The target is a DUF4440 domain-containing protein from Acidobacteriota, or possibly one domain of it: MPEDRADDSYAIYSTLLKSGPIEWREASRRQWLIGDTTNATPLSTACQAPEAGPLRMNPHQAVEAPPERQTEWAEVLADYDRHCHDVVRLNRQSFRTDLPVHLLNTEDRYRYMRDPNKPPAELAHGAGMHQFTEVFFNANHTLALVEEGMWCGSLCGNWMWVVLQRKQDGWEMLPWVRAAAFS

The starting design is a 66-residue minibinder: MTISQRRLRRIRRVLEARGYSNPTIDVYYRDGSPALPGPIPLEELWRLPDPELDGPVVFIPELHPA

Structure prediction before any mutation:
Amino acid sequence: MPEDRADDSYAIYSTLLKSGPIEWREASRRQWLIGDTTNATPLSTACQAPEAGPLRMNPHQAVEAPPERQTEWAEVLADYDRHCHDVVRLNRQSFRTDLPVHLLNTEDRYRYMRDPNKPPAELAHGAGMHQFTEVFFNANHTLALVEEGMWCGSLCGNWMWVVLQRKQDGWEMLPWVRAAAFS
Amino acid sequence: MTISQRRLRRIRRVLEARGYSNPTIDVYYRDGSPALPGPIPLEELWRLPDPELDGPVVFIPELHPA
Repeated sequence: MPEDRADDSYAIYSTLLKSGPIEWREASRRQWLIGDTTNATPLSTACQAPEAGPLRMNPHQAVEAPPERQTEWAEVLADYDRHCHDVVRLNRQSFRTDLPVHLLNTEDRYRYMRDPNKPPAELAHGAGMHQFTEVFFNANHTLALVEEGMWCGSLCGNWMWVVLQRKQDGWEMLPWVRAAAFS
Repeated sequence: MTISQRRLRRIRRVLEARGYSNPTIDVYYRDGSPALPGPIPLEELWRLPDPELDGPVVFIPELHPA
């Protein structure tokens, strides 16, 4: 991950894990299963034209920033347009938390997906497989956008954009998102 | 068949954790077709006619930023 993005990106990933539903945090006491690379989710994998409609989950359409924040938000969208196809390897040691992160390579993800109700012993703990996109920033890193995913089997998936703003002691989520995908 | 209470609770918990308390939602199948005749409160999601989709079902939480 580029150094100018790494510190804030890992702070944001750690924030998303710590602020998840209580059920995820309880299930993940022994480990958090996280994909070892950033990937766009199926609903956001294309740098699609904005007129593709709200059903495409493109952040140009899926996020509605208030009028006073439009300049910052436009910079975040430009960063998304430049980086939306990027795939970046995550580093377990870079997570800014005492959470027990377990990074999944491609083979681990397939082994989990084969039977998420009876995964291999080393993958048996956690709420499901978590996945993150790269984090997209405005120039000053005061506003950020990321898509998070979690999958734990048939009809047990969610994929959602999250917008965050920088605060003195970390990152705070903003409820600007108008679209989320659930299975 | 209707959406299970477990699945509905999970959807609600995820949305709540991200700052959306009891939104009004519209629902679309993956192909973009509407699953409901119009927007409903999330707590009425049990009205979803058939949650059989193996792929994502798109929910559009209704947000009204100031």

The binder's first helix lies across a site that pairs a greasy patch, target M160 and F182, with exposed backbone around target L155, G157 and S183. Two acidic target residues, E23 and E148, form salt bridges with binder R13 and R18, while binder Y20 and L63 rest near the target's V177 loop. All structures and binding effects here are computed estimates, not measurements. Each trial makes its swaps in the working design, the best binder so far.

Trial 1 models R10Y, Y20N and D54W, which appear to impair binding. Binder R10 hydrogen-bonds to the backbone of target L155, G157 and S183, a job suited to arginine's several donors. In a shifted pose, the tyrosine meets target P21, E23, W24 and N158 instead. N20 gives up the ring's packing on target M160 and P175, and W54 finds no partner.

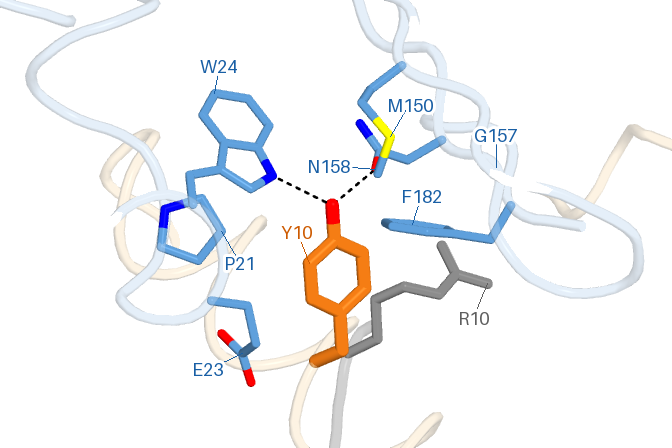
R10Y near target P21, E23, W24 and N158, with the old side chain gray, the new one orange and target residues blue. Dashes in these pictures mark polar contacts in a single prediction; the text counts only contacts that most of the models share.

For trial 2, with I11S, G19I and L63W, we'd expect much weaker binding. No reliable pose emerges, so the new contacts are unknown. Serine offers little to replace isoleucine against target F182, and the two bulkier residues might crowd the target's P175 to R178 stretch.

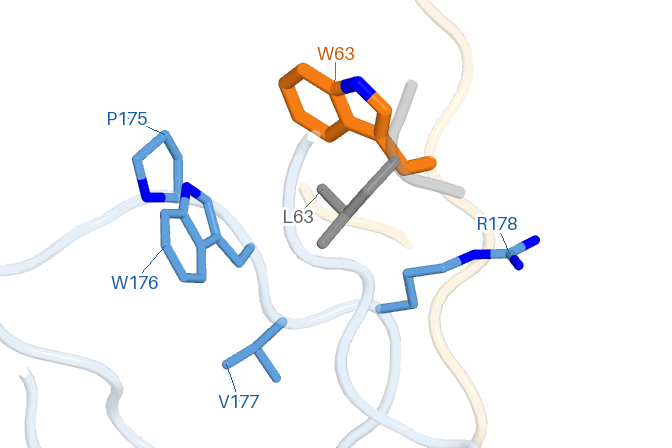
L63W beside target P175, W176, V177 and R178.

With R10D, R13E and Y20T in trial 3, binding probably deteriorates sharply, and again the binder cannot be placed with confidence. Aspartate cannot donate arginine's hydrogen bonds, glutamate would put a negative charge by target E23, and threonine lacks tyrosine's reach. Any of these could contribute.

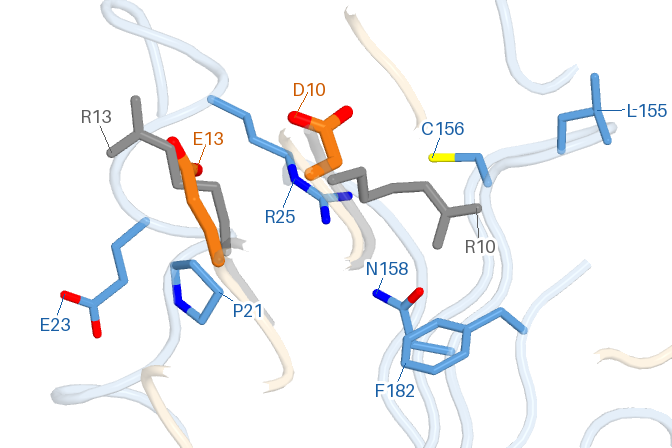
R10D and R13E near target E23, L155 and C156.

Trial 4, with R10S, V58L and L63Y, is flagged for a predicted affinity loss. Binder L58 gains packing on target L55 and A180, but the short S10 makes none of arginine's backbone bonds, and Y63 loses leucine's hold on target V177 and R178. The new packing apparently cannot make up the difference.

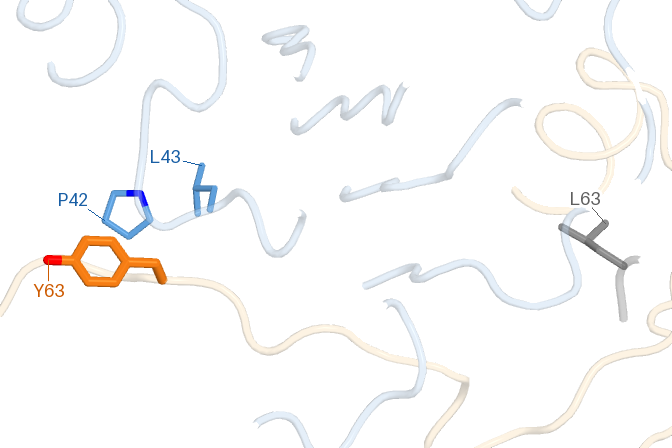
L63Y near target P42 and L43, with the old binder laid onto the new pose.

Trial 5 looks at V57D, P61A and E62N, and the prediction is enhanced binding. Binder P61 only grazes the target, whereas A61 forms a backbone-to-backbone hydrogen bond with target A180 and packs on F182. Proline has no backbone NH to donate, so replacing it plausibly lets the two strands pair. D57 and N62 make only glancing contact, though their share cannot be separated out. All three swaps enter the working design.

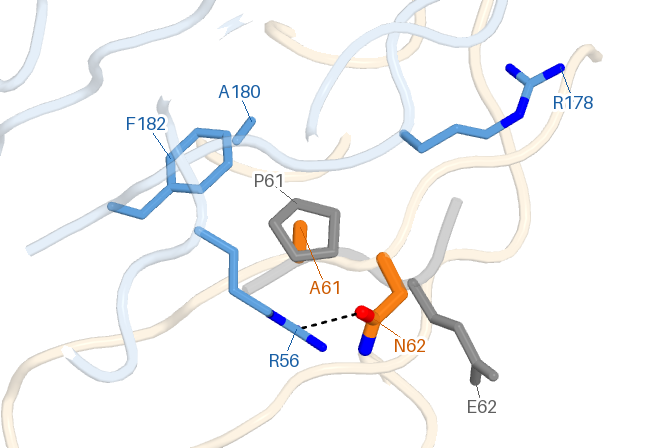
P61A and E62N by target R178, A180 and F182, with the old binder laid onto the new pose.

For I11M, R13Y and D57N in trial 6, the computed call is that binding is flat. Binder M11 covers target F182 as isoleucine does, and position 57 remains peripheral. Y13 trades the salt bridge for packing on target P21 and E23, suggesting that this charge pair is replaceable. The working design stays as it is.

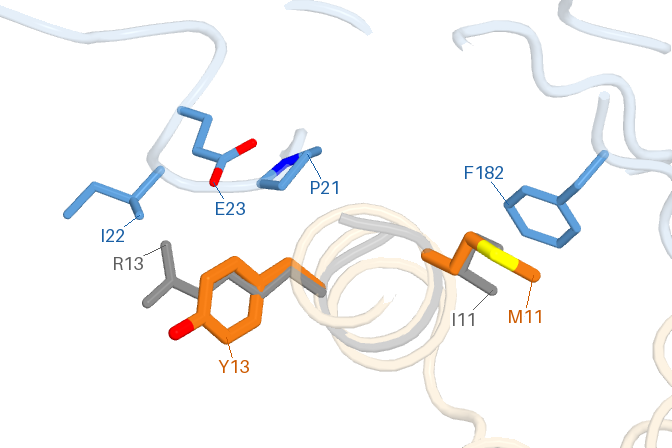
R13Y and I11M with target P21, E23 and F182.

Trial 7 models D26L, F59M and P65K, and binding appears to weaken. Binder M59 keeps the backbone bond to target F182, and position 26 is off the interface either way. K65 loses proline's packing on target P175 and R178, perhaps because lysine is more flexible and carries the same charge as that arginine.

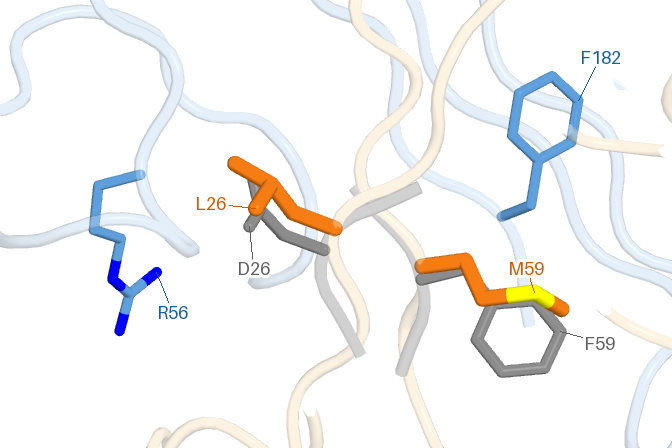
F59M and D26L, with target R56 and F182.

We'd expect trial 8, with R7Y, R18L and D57V, to bind more weakly than the working design. Binder L18 still packs on target M160 and M173, but loses the salt bridge to E148 and the hydrogen bonds to L16 and S19. Y7 and V57 both bond to target S183. The likeliest cost is at position 18, where leucine mimics arginine's greasy stem but not its charged tip.

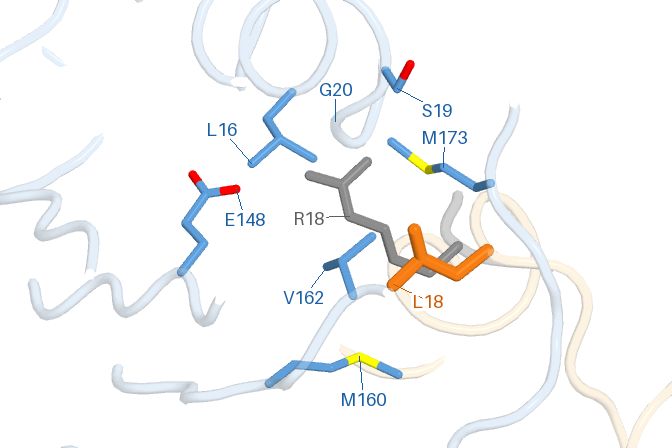
R18L among target L16, S19, E148, M160 and M173.

In trial 9, L15D, A17S and L63D probably reduce binding greatly. Binder S17 preserves the contact with target G20 and P21. Both aspartates, however, lose their leucine's packing, on target M160 and F182 at position 15 and on target V177 to A179 at position 63. A short, charged side chain is a poor match for such nonpolar surfaces.

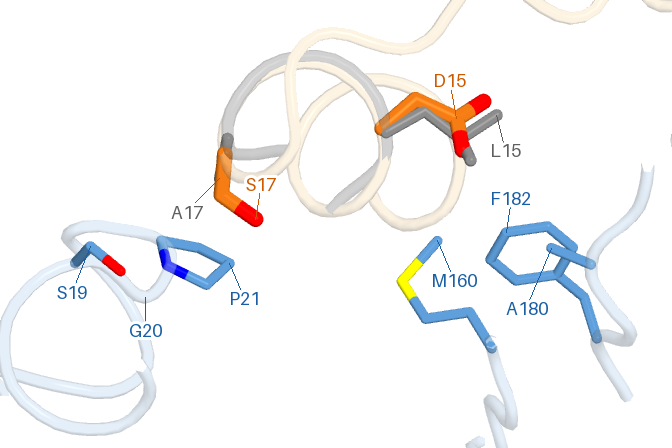
A17S and L15D near target G20, P21, M160 and F182.

Trial 10, with I40R, P41T and P56V, is flagged for a predicted affinity gain. Binder positions 40 and 41 have no lasting target contact before or after, and V56 just brushes target L155. Elsewhere, binder Y28 gains packing on target L55, while binder R7 loses its bonds to the target backbone. These contacts do not explain the gain, which might come from how the binder's loops settle. The working design takes all three swaps.

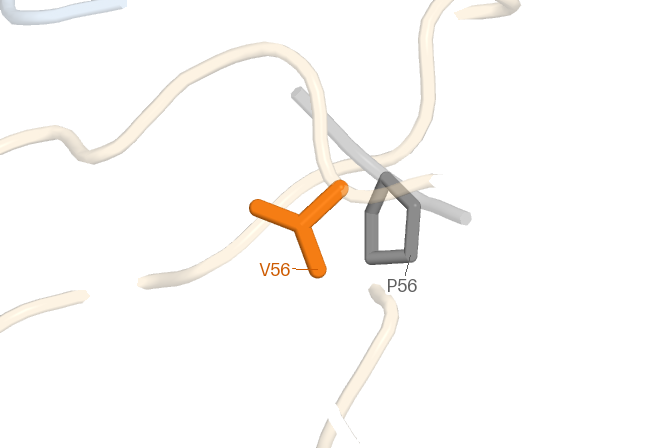
P56V, with no target residue close enough to be drawn.

Trial 11 looks at I11M, L15V and H64E, with no predicted change in binding. Methionine again sits on target F182. Binder V15 no longer reaches target M160 but keeps F182, and E64 gives up only a faint touch on target R178. Some variation in hydrophobic size seems tolerable here, but the swaps are not kept.

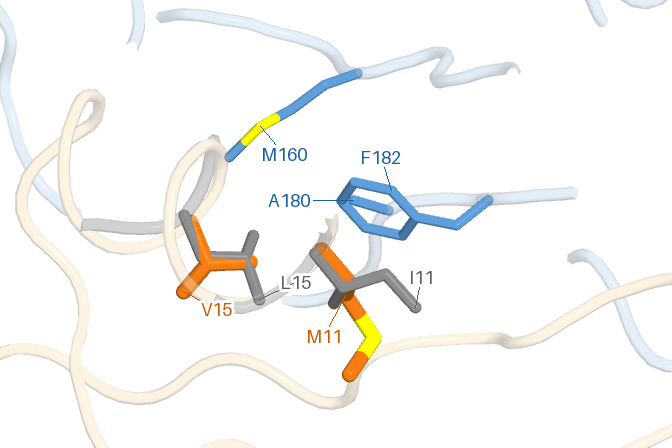
L15V and I11M by target M160, A180 and F182.

The computed call for L15I, R18N and I60V in trial 12 is that binding is far down. Binder N18 is too short to reproduce arginine's network with target L16, S19 and E148. I15 loses steady contact, and V60 keeps target L55 but not A181. Since valine was tolerated at position 15, branching there is an unlikely explanation, and the loss of R18 is the stronger suspect.

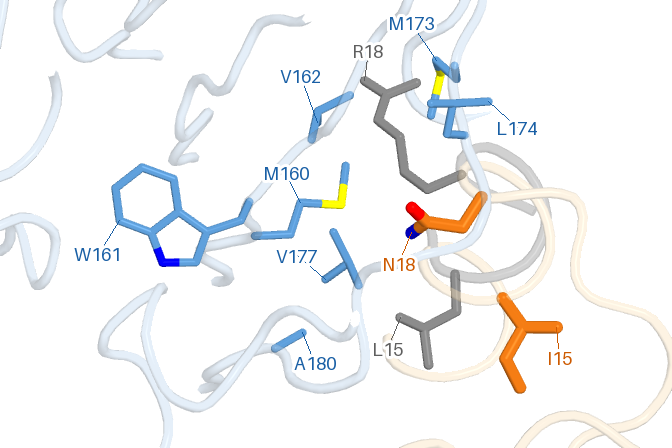
R18N and L15I near target M160, V162, M173 and V177.

Trial 13 models I11V, N62T and P65E, which appear to impair binding severely. Binder V11 still meets target F182, and T62 stays marginal. E65 loses proline's packing on target R178 without forming a salt bridge, and binder L63 slips off target V177. The binder's tail may be loosening, though such modest changes hardly account for the size of the drop.

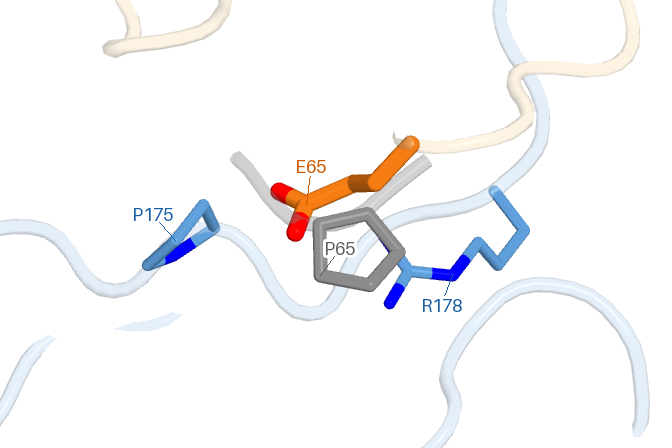
P65E beside target P175 and R178.

For R10Q, Y28I and L63Y in trial 14, we'd expect far weaker binding. This time binder Y63 retains leucine's contacts with target V177 to A179. Q10 makes no steady contact, and I28 largely lets go of target L55. Glutamine can donate hydrogen bonds, but seemingly lacks the reach or charge to stand in for R10.

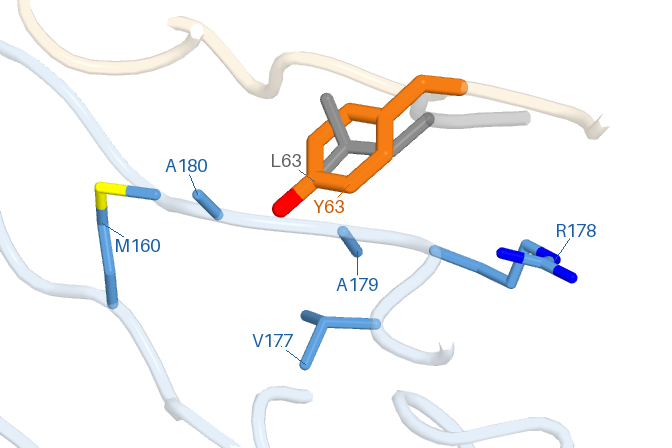
L63Y alongside target V177, R178 and A179.

With Y20I, L63E and P65E in trial 15, binding probably falls steeply. Binder I20 keeps target M160 but loses the packing on P175 and V177 and the bonds to the W176 and V177 backbone. E63 retains only its backbone bond to target R178, and E65 detaches. Neither glutamate pairs with that arginine's charge, so this loop seems to favor packing over added acids.

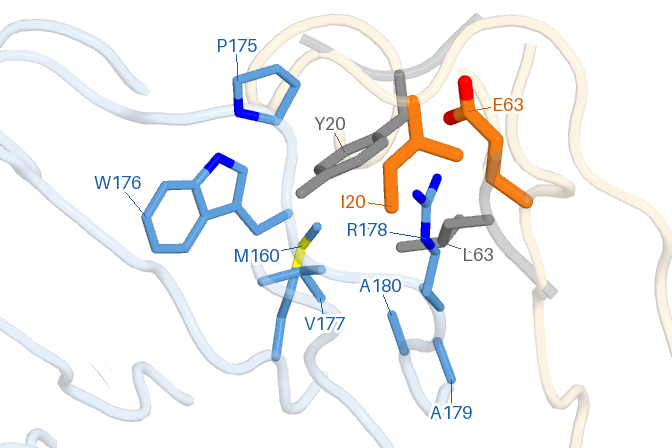
Y20I and L63E along target M160 and P175 to A179.

Trial 16, with R7N, I11K and R18K, is flagged for a predicted affinity loss. Binder N7 still packs on target L155. K18 preserves the salt bridge to target E148 but not the hydrogen bonds to L16 and S19, so charge alone may be insufficient. K11 bonds to the backbone of target L155 and S183 while binder R10 loses its bonds there, suggesting that the two compete.

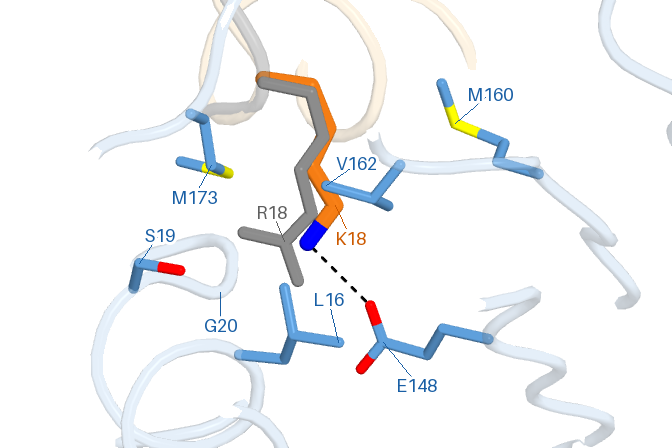
R18K among target L16, S19, E148 and M160.

Trial 17 looks at A17L, I60V and L63A, and the prediction is reduced binding. Binder L17 contacts the same target G20 and P21 as alanine does. V60 loses its packing on target L55 and A181, and A63 holds target R178 but not V177 or A179. Trimming both side chains plausibly leaves the strand less well supported.

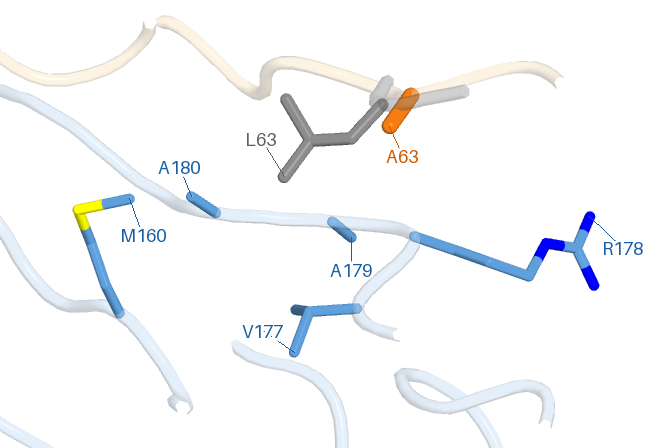
L63A next to target V177, R178 and A179.

For Y20F, P37G and A61V in trial 18, the computed call is that binding is sharply down. Binder F20 keeps the packing on target M160, P175 and V177, but the hydrogen bonds to the W176 and V177 backbone vanish with the hydroxyl. V61 retains alanine's contacts, and position 37 lies off the interface. The hydroxyl is the clearest lead, although glycine could also loosen the binder's fold.

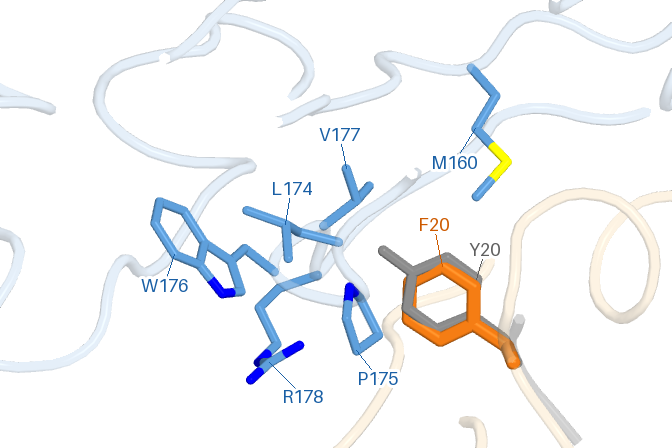
Y20F against target M160, P175, W176 and V177.

The best design carries V57D, P61A and E62N from trial 5 and I40R, P41T and P56V from trial 10. It has a confidently modeled interface and is predicted to bind far better than the start: MTISQRRLRRIRRVLEARGYSNPTIDVYYRDGSPALPGPRTLEELWRLPDPELDGVDVFIANLHPA

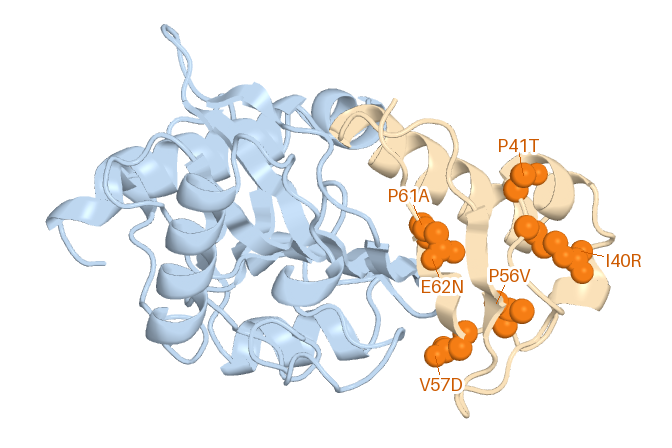
The final complex, with the target pale blue, the binder pale orange and the side chains that differ from the start as orange spheres.

Because the swaps come in groups, what this target wants is inferred from recurring patterns. The predictions favor three polar anchors on the binder: R10 for the backbone of target L155, G157 and S183, R18 for target L16, S19 and E148, and Y20, with both ring and hydroxyl, for the target's P175 to V177 loop. Every variant that replaces one of them fares worse.

They also favor hydrophobic residues over target F182, with isoleucine or methionine at binder position 11 and leucine or valine at 15. Position 13 can take tyrosine as well as arginine. Binder residues 59 to 63 should pair with the backbone of target F182, A180 and R178, with a small non-proline residue at 61 and packing from I60, L63 and P65. The changes to avoid are shortening the anchors, trimming that packing, and putting charged side chains against the nonpolar surfaces or at positions 63 and 65, even with target R178 close by.